Scientist: The target is pyruvate synthase subunit PorC.

Its sequence is: MIEIRFHGRGGQGAVTAAEILAKAAFYDGKYSQAFPFFGVERRGAPVLAFVRIDNKPIRIRYQVYKPNYVIVLDDKLVESVDVFKGLHEPAVVVINSKNEIKKEGVKIYSVDATNIALETLGSPIVNTAMLGAFVGATKIIKLDSLIKAIKNSFKDKIGEKNAKAAVKGYESVVG

The starting minibinder is: RIWDIIIYNNGGEQLIKTIVTDEQGNESPKVDIIPLSALKEQIDAILASVEPGDTVSIREAKER

This is the structural model for those sequences.
Amino acid sequence: MIEIRFHGRGGQGAVTAAEILAKAAFYDGKYSQAFPFFGVERRGAPVLAFVRIDNKPIRIRYQVYKPNYVIVLDDKLVESVDVFKGLHEPAVVVINSKNEIKKEGVKIYSVDATNIALETLGSPIVNTAMLGAFVGATKIIKLDSLIKAIKNSFKDKIGEKNAKAAVKGYESVVG
Amino acid sequence: RIWDIIIYNNGGEQLIKTIVTDEQGNESPKVDIIPLSALKEQIDAILASVEPGDTVSIREAKER
């Protein structure tokens, strides 16, 4: 079983990103589960979302405490939230940042997904670029399956722009 | 607790939305995405978490 945690701020689409990734996993022939965490609710507060992926039906329904992977939509969250909490092997983090970030025992991919989103979408909505980078970094899901999930989640030209953002995110970590 | 289990059939995929409402009224939604052939097995897996005293409803819906 693969367990993934998203870190975002309210309005950044962490829950939407988790649902798109779960759908992408399904197009890749897997079972998937996606859900938010409802904690202390403050405007602009940190938001969590989770994805589970497996080759069999997912029976567990409790929160993700030991993620294999973490996706951070806003690098400023590192200052206020332990985004590495409970992270365990293969311990890969993909983070939206212009800056290189280092943590002992963790493989970290920094992606300027805000810039990718501005170039492709005309807005700083980073979730599809970050999903592209995640798929590129981990290869647990085919890029084609992610593109299909994006185009089923967003209609017409918006879907095409989000798919382009995901491709650019993917290319930024693969080369 | 109250379990609302909503099955969406979208052509080639089944999406199961499960909303658990606690005694304080807090909702905890989850989405499972499965092939149609796995529907019964996934529903059984969800129901295995139901406890004595819980109320359960299961329904189909056409769109999210």

Colleague: Every structure and binding outcome here is a computed prediction, not a measurement.

Scientist: What happens with binder Asp32 to Glu, Pro35 to Ser and Gln42 to His?

Colleague: The first two sit in strand 3 and the third in the helix. The starting design has no reliable placement on the target, so their contacts are unknown. This variant ranks lower and is not placed reliably either, leaving the start as the running best.

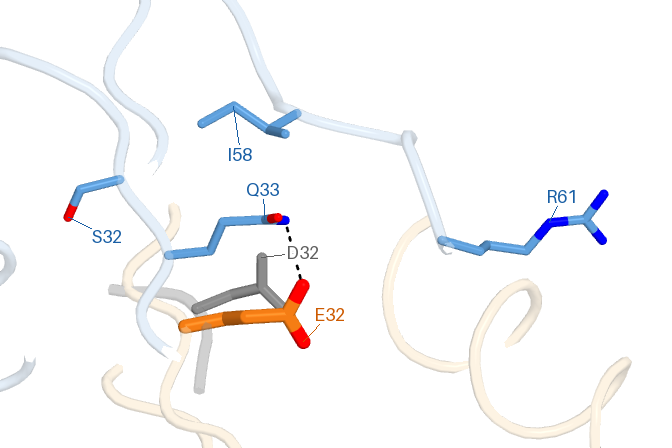
Binder Asp32 to Glu is shown with target Ser32, Gln33, Ile58 and Arg61, with the old side chain gray, the new one orange and target residues blue. The close-ups each come from a single predicted structure, whose polar contacts are dashed; some don't hold up in repeat predictions, and the text doesn't count them.

Scientist: And Glu41 to Asn, Ala45 to Leu and Ser49 to Gln, all in the binder's helix?

Colleague: Together these remove a charge and enlarge two small side chains with no known partners. Predicted binding is weaker than for the start. The docking remains uncertain, so no contact explains the drop.

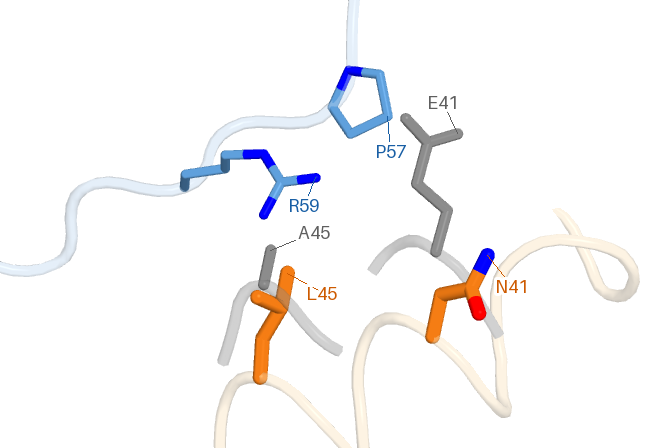
Binder Ala45 to Leu and Glu41 to Asn are shown with target Pro57 and Arg59.

Scientist: What about binder Asp32 to Asn alone?

Colleague: That keeps roughly the shape of this strand 3 side chain while removing its charge. It scores below the running best. The charge may matter, though there is no trustworthy complex to show why.

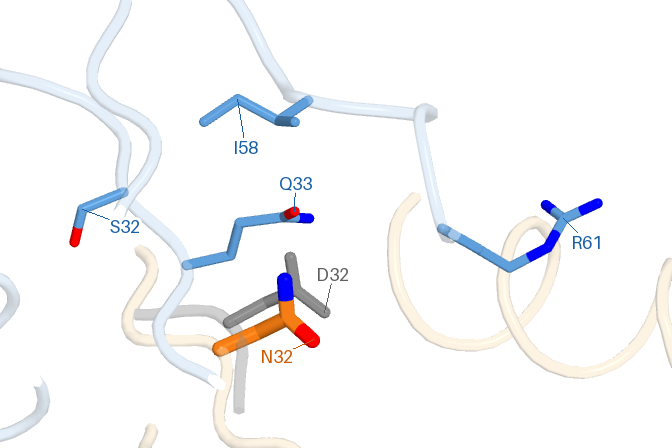
Binder Asp32 to Asn is shown with target Ser32, Gln33, Ile58 and Arg61.

Scientist: Suppose the binder takes Glu13 to Trp, Val31 to Trp and Pro35 to Asn.

Colleague: That puts one large aromatic ring on strand 2 and another on strand 3, where the original contacts are unresolved. Computed binding goes down relative to the start. The binder still finds no definite position, and I cannot single out one substitution.

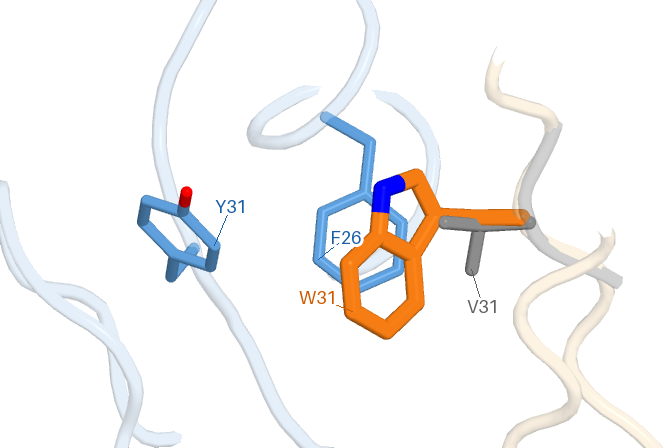
Binder Val31 to Trp is shown with target Phe26 and Tyr31, with the old binder laid onto the new pose.

Scientist: How about binder Glu27 to Val, Pro35 to Ile and Ala38 to Ile?

Colleague: These bring branched hydrophobic side chains to strand 3 and, at position 38, the helix. The set is predicted to be damaging. With no dependable pose before or after, the cause stays open.

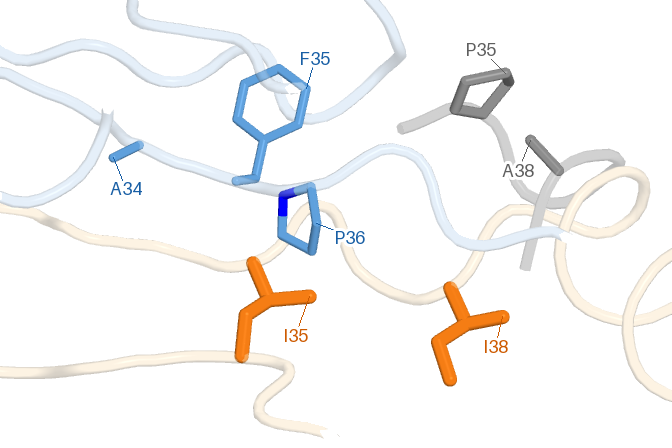
Binder Pro35 to Ile and Ala38 to Ile are shown with target Ala34, Phe35 and Pro36, with the old binder overlaid on the new pose.

Scientist: What does binder Val31 to Ser do?

Colleague: It trades a branched hydrophobic side chain in strand 3 for a small polar one. The variant ranks about level with the start, which remains the running best. Neither docks convincingly, so the tie says little about this position.

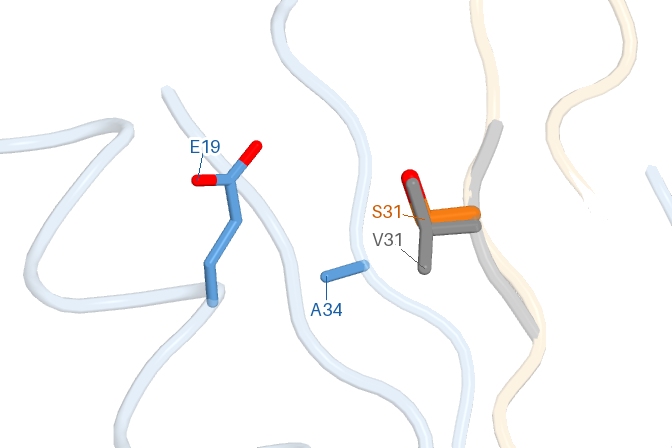
Binder Val31 to Ser is shown with target Glu19 and Ala34.

Scientist: And binder Glu27 to Met, Asp32 to His and Ala45 to Asp?

Colleague: Strand 3 loses two acidic groups and the helix gains one, all at positions without established contacts. The variant ranks lower than the start. Its placement is too uncertain to suggest a reason.

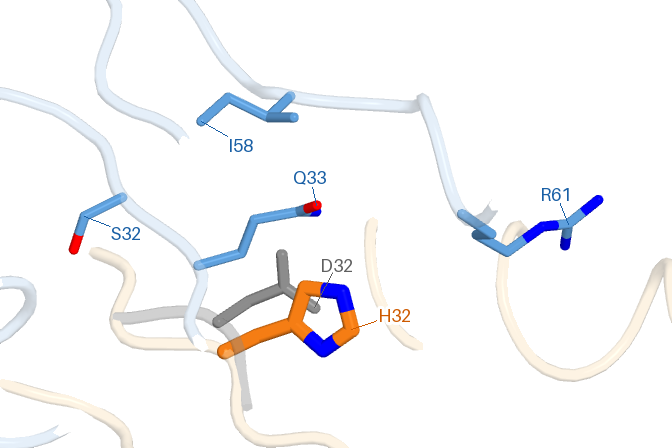
Binder Asp32 to His is shown with target Ser32, Gln33, Ile58 and Arg61.

Scientist: What about Lys30 to Glu, Asp32 to Lys and Pro35 to Lys, along the binder's strand 3?

Colleague: Two charges are reversed and a positive one is added. Predicted binding is weaker, again with no credible contacts to compare. The starting design is still the running best.

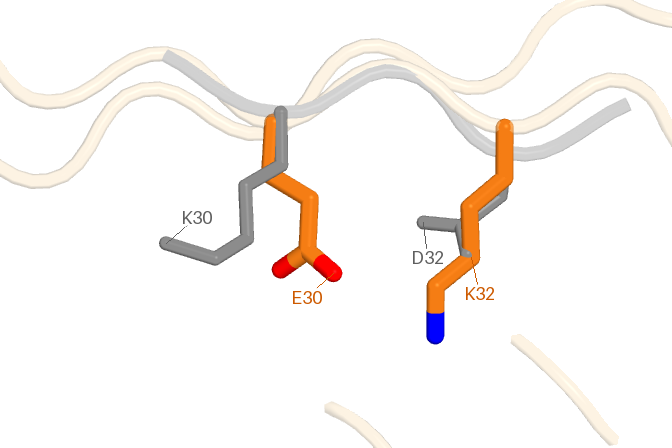
Binder Lys30 to Glu and Asp32 to Lys are shown with the old binder laid onto the new pose and no target residue near enough to draw.

Scientist: How does binder Glu13 to Met fare?

Colleague: An acidic side chain in strand 2, with no known partner, becomes a flexible hydrophobic one. The variant scores far above the start and becomes the running best. The binder now has a well-defined pose, with Met13 resting against target Lys23, Phe26 and Tyr27. Methionine probably suits those aromatic rings and the lysine's hydrocarbon stem, whereas glutamate would be costly to bury there.

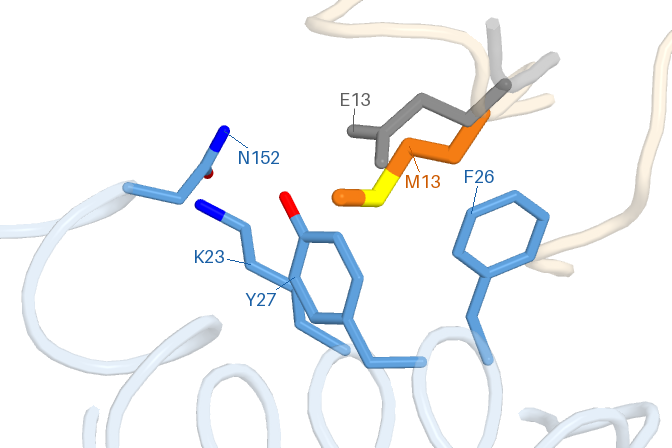
Binder Glu13 to Met is shown with target Lys23, Phe26, Tyr27 and Asn152.

Scientist: With Met13 carried forward, what about binder Asp32 to Lys?

Colleague: In the running best, Asp32 hydrogen-bonds to target Gln33 and forms a salt bridge with target Arg61. Computed binding goes down sharply, and the defined pose is lost. The likely cause is a positive charge replacing the arginine's negative partner. Since Glu and Asn also rank lower in the starting background, both length and charge may matter here.

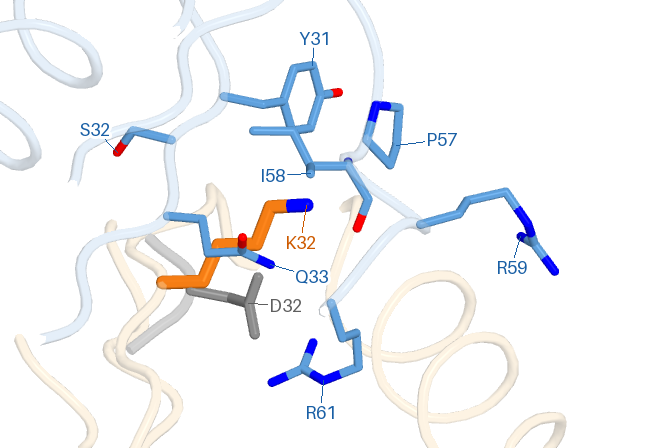
Binder Asp32 to Lys is overlaid on the earlier design's pose, with target residues including Gln33, Arg59 and Arg61.

Scientist: And Ala45 to Ile, in the binder's helix?

Colleague: Ala45 lies against target Arg59. The substitution is predicted to be advantageous and joins Met13 in the running best. Ile45 keeps that contact, and binder Glu41 now meets target Pro57. The larger hydrophobic side chain may cover more of the arginine's stem and help seat the helix.

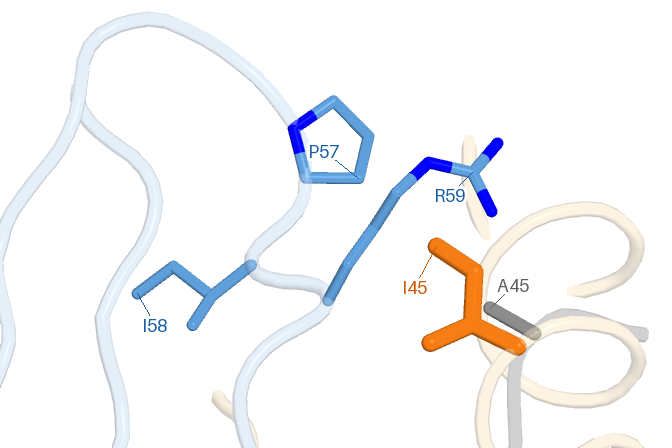
Binder Ala45 to Ile is shown with target Pro57, Ile58 and Arg59.

Scientist: What happens with binder Leu15 to Arg?

Colleague: Leu15, in strand 2, only grazes target Lys23. Predicted binding is about unchanged, so the running best keeps leucine. Arg15 brings its positive charge near that lysine, but perhaps both side chains have enough room and surrounding water to soften the repulsion.

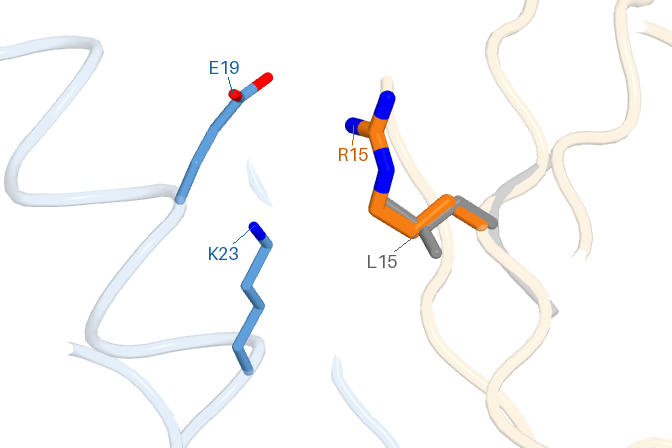
Binder Leu15 to Arg is shown with target Glu19 and Lys23.

Scientist: Consider binder Met13 to Tyr, Lys30 to Arg and Gln42 to Met together.

Colleague: Met13 contacts target Lys23, Phe26 and Tyr27. Lys30 lies along target Gln33, Phe35 and Arg61 and hydrogen-bonds to that arginine's backbone, while Gln42 hydrogen-bonds to the backbone of target Ile58. The variant ranks far lower than the running best.

Tyr13 keeps the aromatic contacts and gains a hydrogen bond to target Asn152, but leaves target Lys23. Arg30 retains the lysine's partners and hydrogen-bonds to target Gln33, yet its charge sits near target Arg52 and Arg61. Met42 touches target Pro57 and cannot make glutamine's hydrogen bond. Elsewhere, binder Asn10 loses its bond to target Asn152, and binder Ile46 loses contact with target Arg61. Repulsion and lost hydrogen bonds could both contribute, but no substitution is isolated.

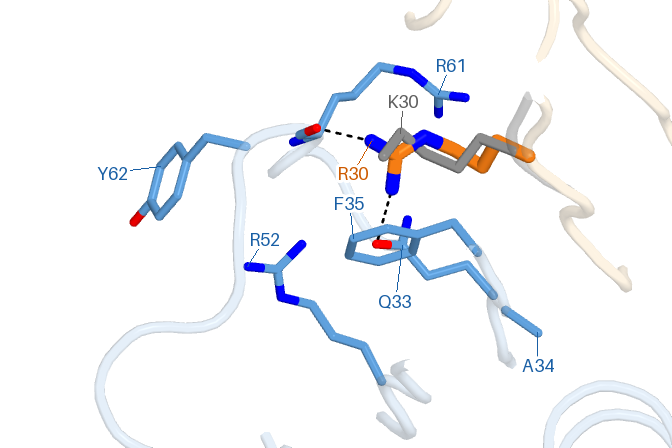
Binder Lys30 to Arg is shown with target residues including Gln33, Phe35, Arg52 and Arg61.

Scientist: What about binder Ala48 to Glu?

Colleague: This helix alanine has no persistent contact with the target. The substitution is predicted to be tolerated, with about the same rank, and the running best stays as it is. Glu48 reaches target Arg59 to form a salt bridge. Exposed charge pairs often gain little over their interactions with water, which may apply here.

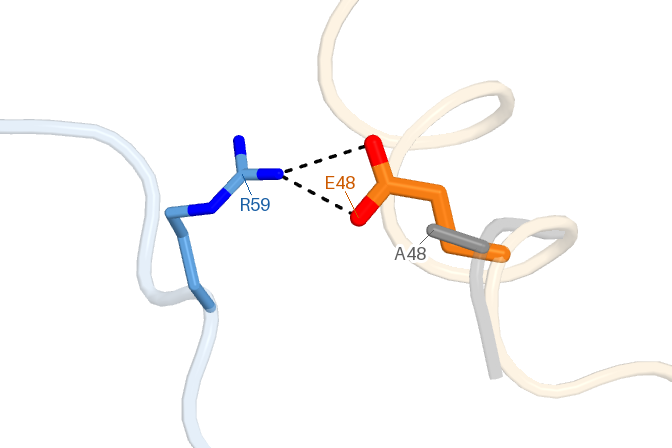
Binder Ala48 to Glu is shown with target Arg59.

Scientist: How does binder Ile33 to Asn fare?

Colleague: Ile33, in strand 3, nestles against target Ala22, Lys23 and Phe26, and its backbone hydrogen-bonds to that of target Ser32. Predicted binding is much weaker, and the binder can no longer be placed reliably. A polar amide is probably a poor match for that hydrophobic patch, and asparagine also favors strands less than isoleucine does.

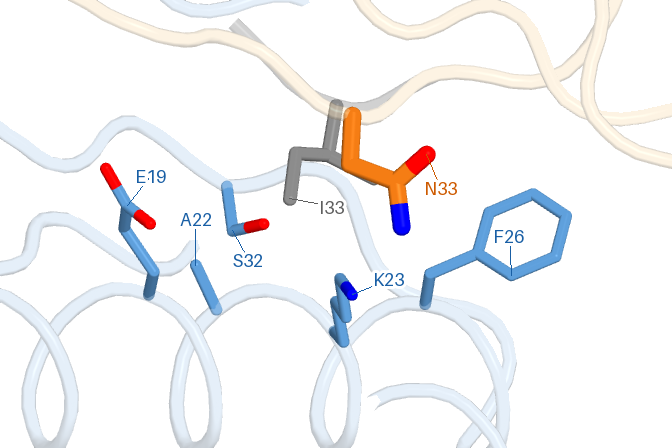
Binder Ile33 to Asn is overlaid on the earlier design's pose, with target residues including Ala22, Lys23, Phe26 and Ser32.

Scientist: And binder Ile33 to Glu?

Colleague: The isoleucine starts with the same hydrophobic contacts and backbone pairing. This variant also scores far below the running best and loses its defined pose. Although target Lys23 is nearby, any attraction is probably outweighed by burying a charge beside target Ala22 and Phe26.

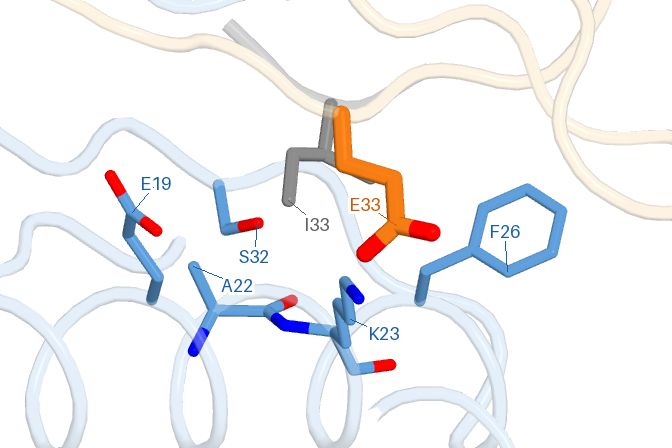
Binder Ile33 to Glu is overlaid on the earlier design's pose, with target Glu19, Ala22, Lys23, Phe26 and Ser32.

Scientist: What about binder Leu15 to Arg, Ile34 to Val and Ala48 to Glu?

Colleague: Leu15 brushes target Lys23, Ile34 in strand 3 rests on target Tyr31, and Ala48 has no lasting partner. Computed binding goes up, and all three enter the running best. Arg15 makes only glancing contact with the lysine, Val34 stays on the tyrosine, and Glu48 forms a salt bridge with target Arg59. Arg15 and Glu48 are each about neutral alone, so the smaller valine may fit better, or the substitutions may help only in combination. No variant separates those explanations.

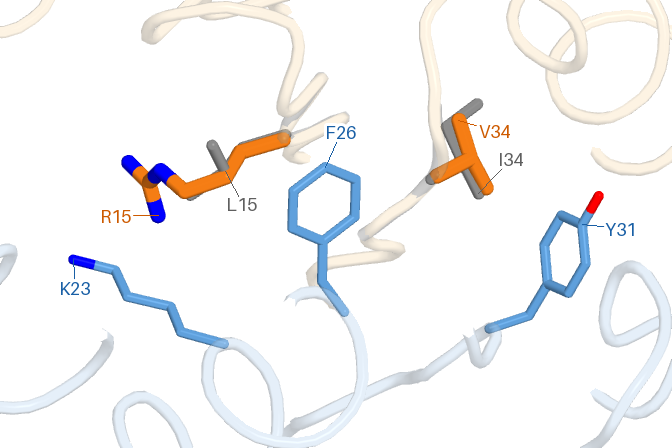
Binder Ile34 to Val and Leu15 to Arg are shown with target Lys23, Phe26 and Tyr31.

Scientist: What does binder Ile45 to Tyr do?

Colleague: Ile45 sits against target Arg59. The variant ranks about the same as the running best, so isoleucine stays. Tyr45 touches target Pro57 as well as Arg59, while binder Arg15 now has its charge near target Lys23. The position seems to accommodate a ring without a net benefit.

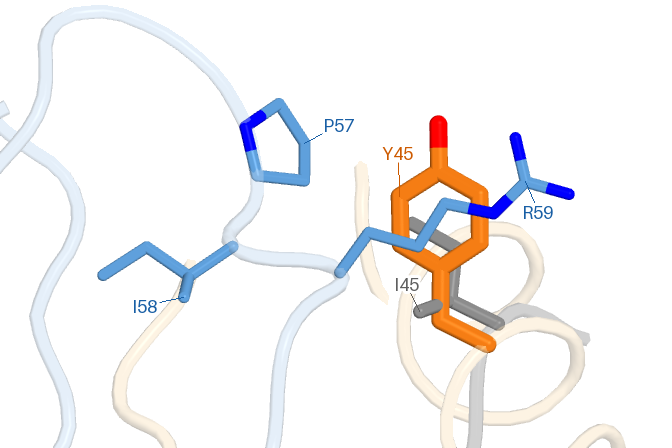
Binder Ile45 to Tyr is shown with target Pro57, Ile58 and Arg59.

Scientist: Which design is best overall?

Colleague: The one carrying Glu13 to Met, Leu15 to Arg, Ile34 to Val, Ala45 to Ile and Ala48 to Glu. It ranks far higher than the start, and its interface is predicted with confidence.

Its sequence is: RIWDIIIYNNGGMQRIKTIVTDEQGNESPKVDIVPLSALKEQIDIILESVEPGDTVSIREAKER

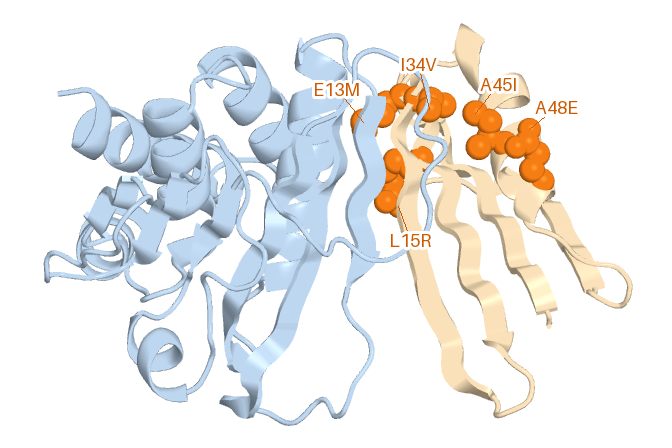
The whole final complex is shown with the target pale blue, the binder pale orange and side chains that differ from the start as orange spheres.

Scientist: So what does this target want from a binder?

Colleague: The predictions favor a strand that pairs with the target's own, joining the backbones of binder Val31 and Ile33 to those of target Ala34 and Ser32. Beside it, they favor hydrophobic side chains: binder Met13 and Ile33 on the patch around target Lys23 and Phe26, and binder Val34, Pro35 and Ala38 around target Tyr31.

Along the target's arginine-bearing loop, they favor a short acidic side chain at binder position 32 to meet target Arg61, and a sizable hydrophobic one at position 45 against target Arg59. The best design also keeps hydrogen bonds from binder Lys30 and Gln42 to that loop's backbone and from binder Asn10 to target Asn152, though their separate contributions are unknown.

The predictions argue against polar or charged residues at binder position 33, glutamate at 13 and replacing the aspartate at 32, as with a lysine facing target Arg61. An extra contact at the edge, such as the salt bridge from binder Glu48, need not strengthen predicted binding on its own.